Mutating a minibinder against a Complex 1 LYR protein

A tyrosine sits in the middle of this site, offering both an aromatic ring and a hydroxyl group, with hydrophobic side chains beside it and arginine and lysines around the rim. It belongs to the target, a eumetazoan Complex 1 LYR protein domain-containing protein, shown here as what may be a single domain.

Target sequence: MSNSTASQVLKLYRQMMKAGSQFPIYSYRAYALRRIKDAFKENKTVTDPDVINQLISKANHNLEIIKRQVALGHVYHHPKLIIETLPNQKKP

Starting binder, 88 residues: SSEIIRLMKREGRKILKKAPKMSKKEAEAYAKEEVDIVAKQFGLSEEDAKYFFEVLQVALDEYFENGASKEEAEEIFEFFLDILEEYQ

All structures and binding effects below are computed, so experiments could tell a different story.

The binder meets the target with helices 3 and 4, and its E62, V58, I76 and F80 surround that tyrosine, target Y13. Each mutant is made from the running best, initially the starting design, and compared with it. Mutations are always in the binder.

1. Y51F and E85D come together. In helix 3, Y51 lies against target A6, S7 and L10, while E85 in helix 4 has no lasting contact with the target. Computed binding is about the same, and the starting design stays. F51 covers the same residues and D85 remains out of contact, which suggests that the hydroxyl at position 51 adds little.

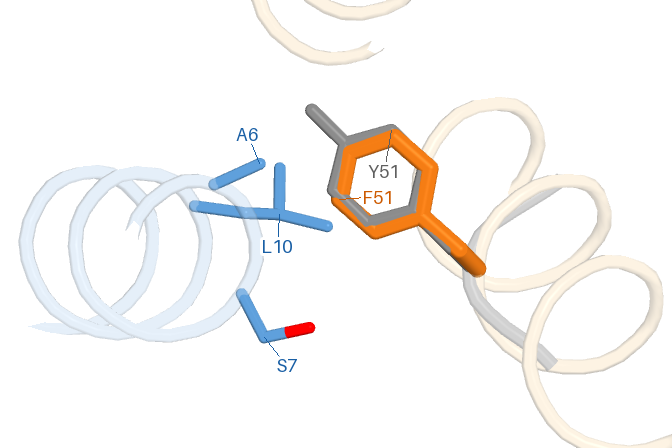
Y51F beside target A6, S7 and L10, with the old side chain in gray, the new one in orange and target residues in blue. Here and below, any dashes link polar atoms that lie close in one sampled model; only those that persist from model to model count as bonds in the text.

2. E54K reverses the charge of a helix 3 residue that only grazes target L10 and R14. The mutant is a far poorer predicted binder and is discarded. It cannot be placed reliably on the target, so there are no new contacts to read. Repulsion between the lysine and target R14 and nearby K11 is a plausible cause.

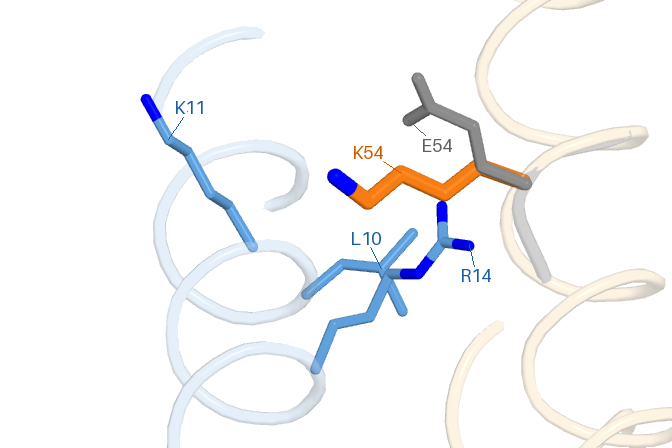
E54K laid onto the earlier design's pose, near target L10, K11 and R14.

3. E62Q is paired with I83V. E62 in helix 3 hydrogen-bonds to target Y13 and forms a salt bridge with K37, and I83 in helix 4 rests against target A6 and K44. Computed binding goes down, the binding mode becomes uncertain, and neither mutation is kept. Glutamine lacks the charge for a salt bridge and valine has less reach than isoleucine, so either could be responsible.

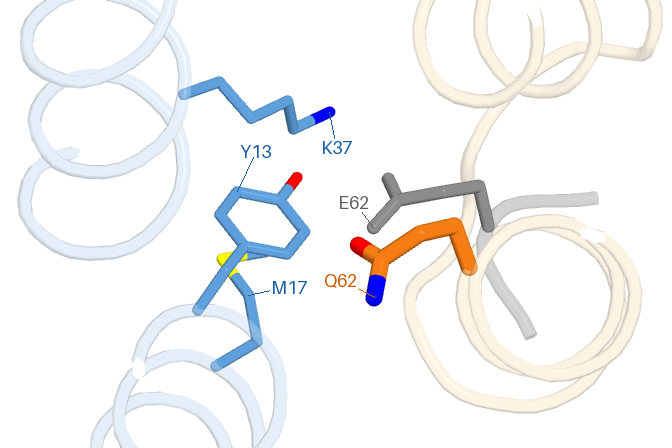
E62Q with target Y13, M17 and K37.

4. Q57E puts an acid on helix 3 where the glutamine just brushes target R14. It is predicted to boost binding, and the mutant becomes the running best. E57 now lies against R14 and forms a salt bridge with it. Since glutamine and glutamate are nearly the same size, the added charge is the likely source of the gain.

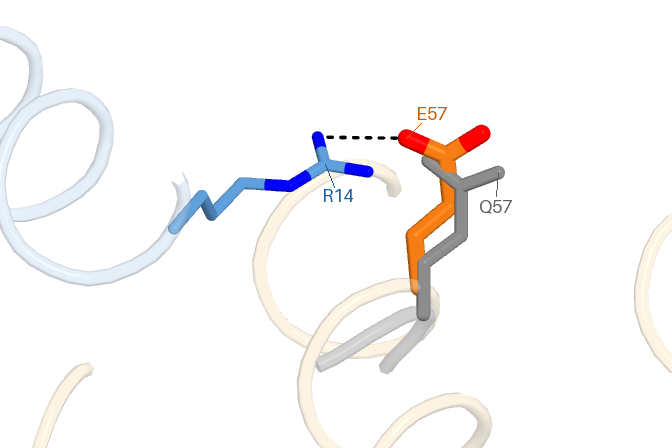
Q57E next to target R14.

5. Y51I replaces the ring covering target A6, S7 and L10 with a branched aliphatic side chain. The result is a poorer predicted binder, so Y51 stays. I51 touches target N3, A6 and S7 but misses L10. Elsewhere, binder E54 gains a hydrogen bond to target S7 and binder F80 trades target V9 for F40, while binder I83 and Y87 lose target A6 and T5, respectively. Given that phenylalanine is tolerated, a ring probably spans this patch better.

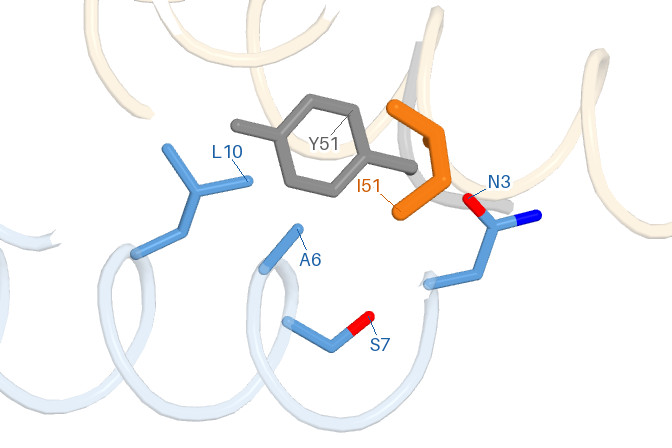
Y51I among target N3, A6, S7 and L10.

6. N66Y and Y87L alter opposite ends of the interface. N66, in a loop, contacts target L33. Y87 in helix 4 contacts target M1, T5, A6 and I52 and hydrogen-bonds to the backbone of V46. Computed binding goes up, and both mutations join the running best. Y66 reaches target M17 and S21 as well as L33, L87 keeps only target T5 and A6, and binder E62 settles against target Y13. The broader loop contact may outweigh what is lost at 87, but this mutant cannot separate the two.

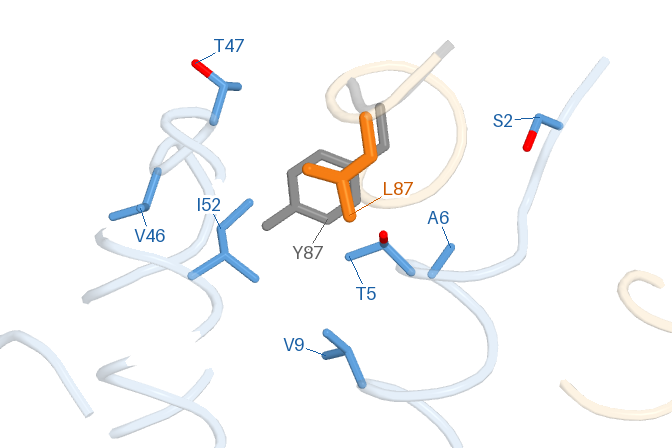
Y87L with target residues including T5, A6, V46 and I52.

7. F80Y adds a hydroxyl to a helix 4 ring nestled against target V9, L10 and Y13. This is predicted to diminish binding, and F80 is retained. Y80 keeps L10 and Y13 but loses V9, and binder I76 comes away from target Y13. The hydroxyl likely fits badly in these hydrophobic surroundings, where burial would cost it its hydrogen bonds to water.

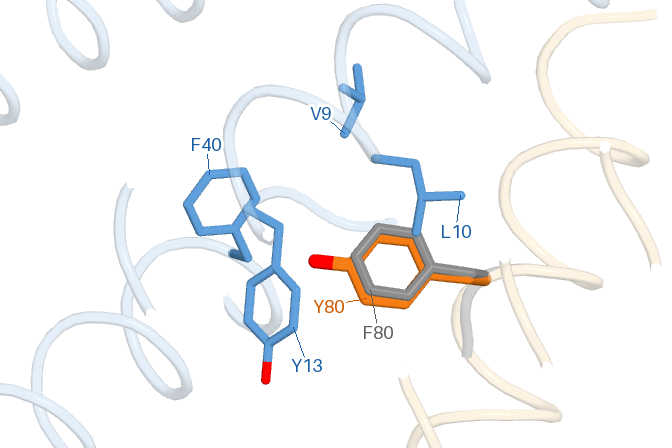
F80Y against target V9, L10, Y13 and F40.

8. Y51D and L87T bring in smaller, more polar side chains where Y51 meets target A6, S7 and L10 and L87 meets target T5 and A6. Computed binding goes down sharply, and the pair is dropped. D51 makes no stable contact and T87 only skims A6, while binder I83 and L84 lose target K44 and N3, respectively. Stripping hydrophobic cover from the target's first helix probably explains it, though each mutation's share is unknown.

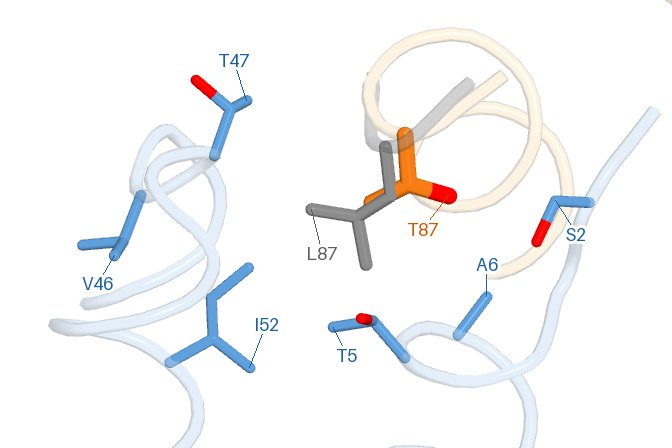
L87T with nearby target residues, including S2, T5 and A6.

9. E86D shortens a helix 4 acid in marginal contact with target K44 and T47. Predicted binding is essentially unchanged, and the running best keeps E86. D86 has the same faint contacts, so side-chain length seems to matter little at this edge.

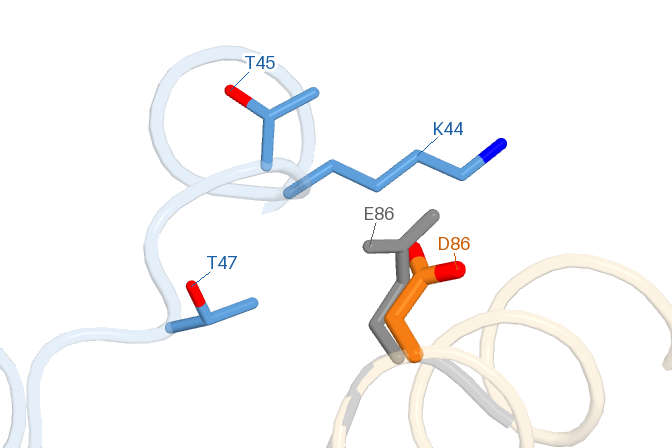
E86D near target K44, T45 and T47.

10. E75P comes with Q88L. E75 in helix 4 lightly touches target K41, and Q88, the binder's last residue, sits against target S2. This mutant is a poorer predicted binder and is set aside. P75 has no consistent contact, L88 hardly reaches S2, and binder E62 loses its close fit against target Y13. Proline may disturb the helix, since it has no backbone NH to donate, but Q88L could also contribute.

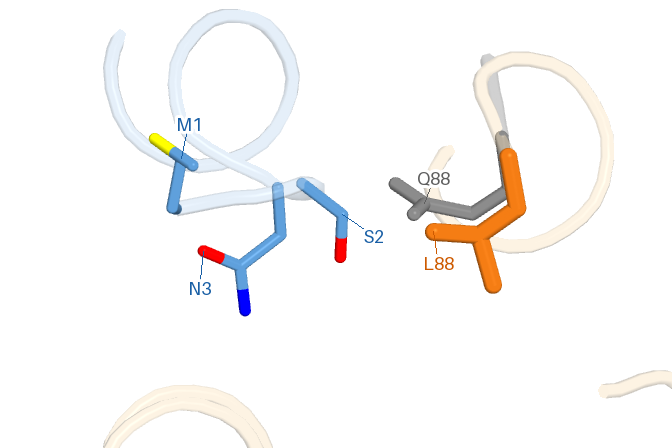
Q88L beside target M1, S2 and N3.

11. E54W and F80W introduce two tryptophans. E54 sits at the fringe of target L10 and R14, and F80 presses against target V9, L10 and Y13. Together they are predicted to diminish binding greatly, so neither is carried forward. No dependable arrangement of the complex emerges. Crowding at position 80 would fit the F80Y result, although the bulk at 54 cannot be ruled out.

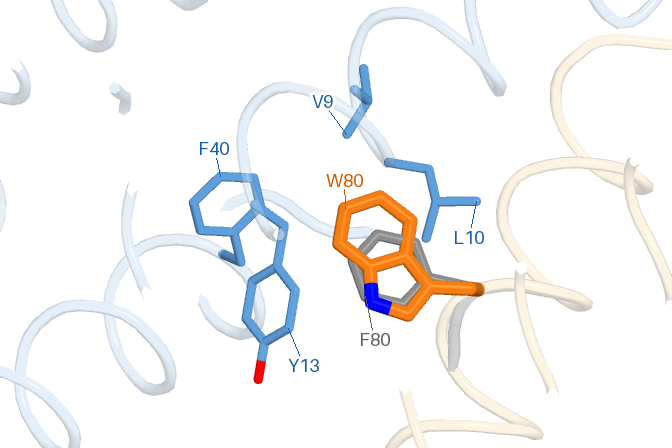
F80W laid onto the earlier design's pose, with target V9, L10, Y13 and F40.

12. E62F exchanges an acid for a hydrophobic ring. The glutamate lies against target Y13, hydrogen-bonds to it and pairs with target K37. Computed binding falls steeply, and E62 stays. The modelled complex is too uncertain to give contacts, but phenylalanine can make neither the hydrogen bond nor the salt bridge. Along with the mutant containing E62Q, this suggests that the position needs a carboxylate.

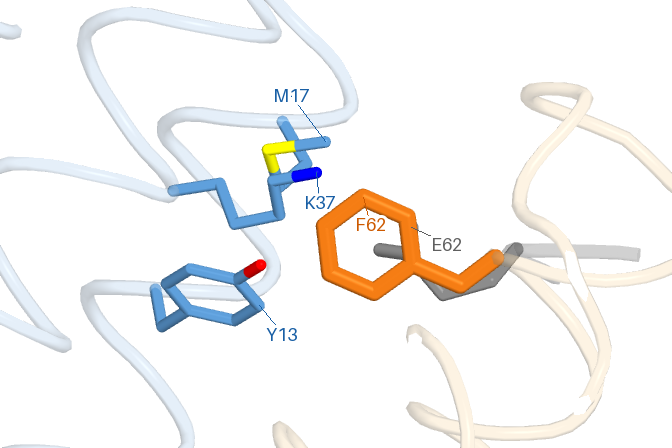
E62F with target Y13, M17 and K37.

13. Y66E changes the loop tyrosine that covers target M17, S21 and L33. The mutant is a poorer predicted binder, leaving the running best as it is. E66 makes only glancing contact with M17 and L33, and binder E62 again fits less closely against target Y13. This largely nonpolar patch appears to suit a ring better than a charge, which supports a role for Y66 in the earlier gain.

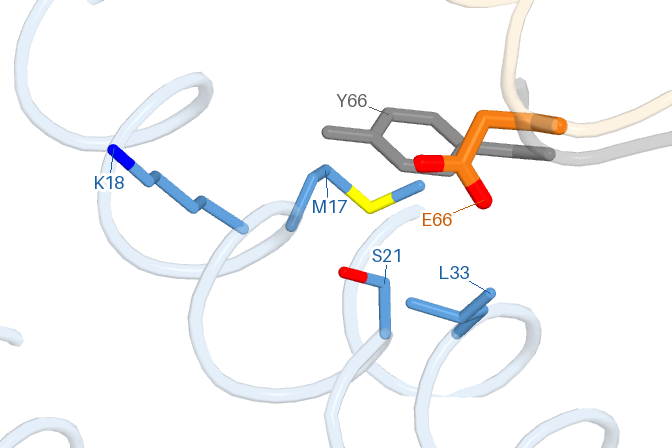
Y66E facing target M17, K18, S21 and L33.

14. E54G removes the side chain that grazes target L10 and R14. Computed binding holds roughly level, and the mutation is not adopted. G54 retains just a slight contact with L10. The glutamate seems dispensable, so the E54K result more likely reflects the arrival of lysine than the loss of the acid.

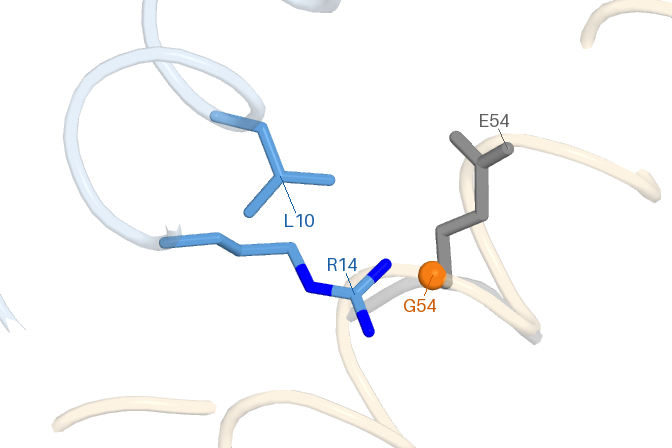
E54G near target L10 and R14.

15. L84I swaps a helix 4 leucine that contacts target N3 for its isomer. There is no clear change in predicted binding, and L84 remains. I84 only brushes target M1 and A6, and binder I83 loses touch with target K44. These peripheral contacts apparently have some slack.

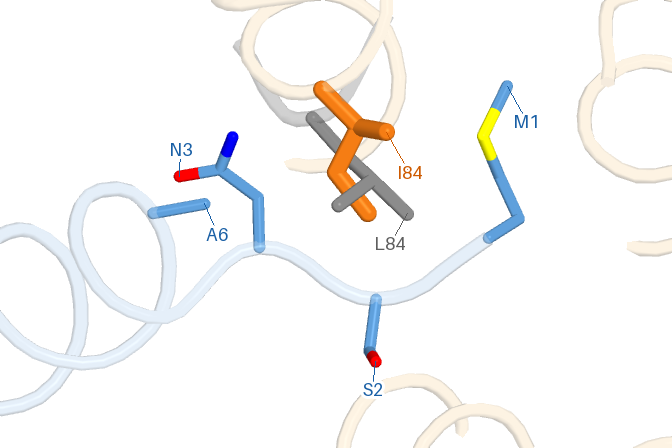
L84I with target M1, S2, N3 and A6.

16. E54S puts a small polar residue in place of the glutamate bordering target L10 and R14. The mutant is neither a better nor a poorer predicted binder, so E54 stays. S54 keeps both light contacts. As with glycine, a small neutral residue seems to be enough here.

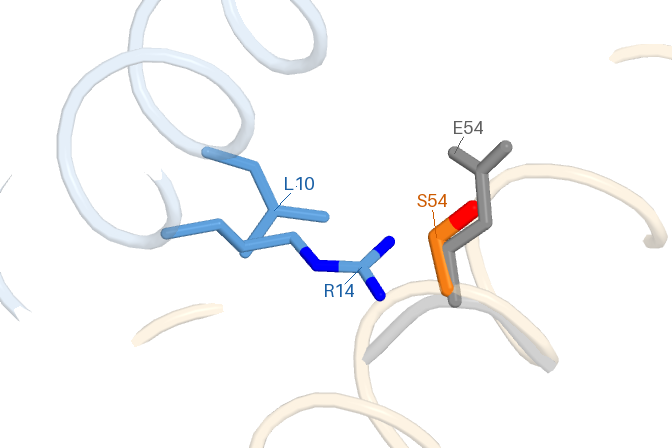
E54S near target L10 and R14.

17. F79L replaces a helix 4 ring that rests on target F40, K41 and K44. This gives a better predicted binder, which becomes the running best. L79 holds the same partners, binder F80 gains target F40 and binder E86 gains target T45, while binder I83 loses target A6. The smaller side chain may let helix 4 seat more comfortably, though the contacts at 79 itself do not explain the gain.

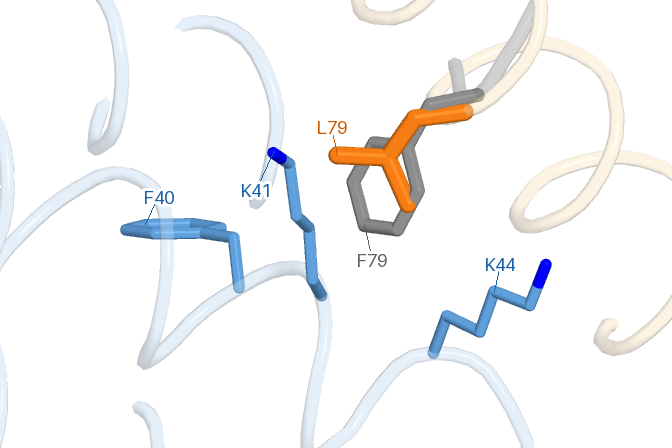
F79L against target F40, K41 and K44.

The overall best design carries Q57E, N66Y, F79L and Y87L. It is a far better predicted binder than the start, and its interface is modelled with confidence.

Final sequence: SSEIIRLMKREGRKILKKAPKMSKKEAEAYAKEEVDIVAKQFGLSEEDAKYFFEVLEVALDEYFEYGASKEEAEEIFELFLDILEELQ

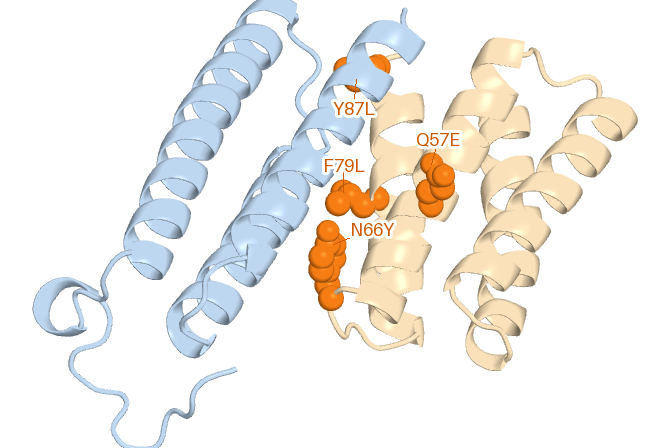
The final complex, with the target in pale blue, the binder in pale orange and the side chains that differ from the start as orange spheres.

For this target, the predictions favor a closely fitted hydrophobic core. Binder position 80 prefers phenylalanine against target L10, Y13 and F40, with binder V55, V58 and I76 alongside. An aromatic ring suits position 51, over target A6, S7 and L10, and tyrosine suits position 66, by target M17 and S21. Leucine does better than phenylalanine at 79, and it serves at 87, although there it is only introduced together with N66Y.

Around that core, the predictions favor acids facing the target's basic rim, chiefly binder E62 at target Y13 and K37 and binder E57 at target R14. In the final model, binder D61, E75 and D82 also form salt bridges with target R14, K41 and K44, respectively. Binder position 54 accepts small neutral residues, and 84, 85 and 86 tolerate conservative swaps.

The predictions argue against lysine at 54, losing the acid at 62, enlarging the ring at 80, giving up the ring at 51 and placing an acid at 66. Tryptophan at 54, proline at 75, valine at 83, threonine at 87 and leucine at 88 also call for caution, though each appears only in a double mutant.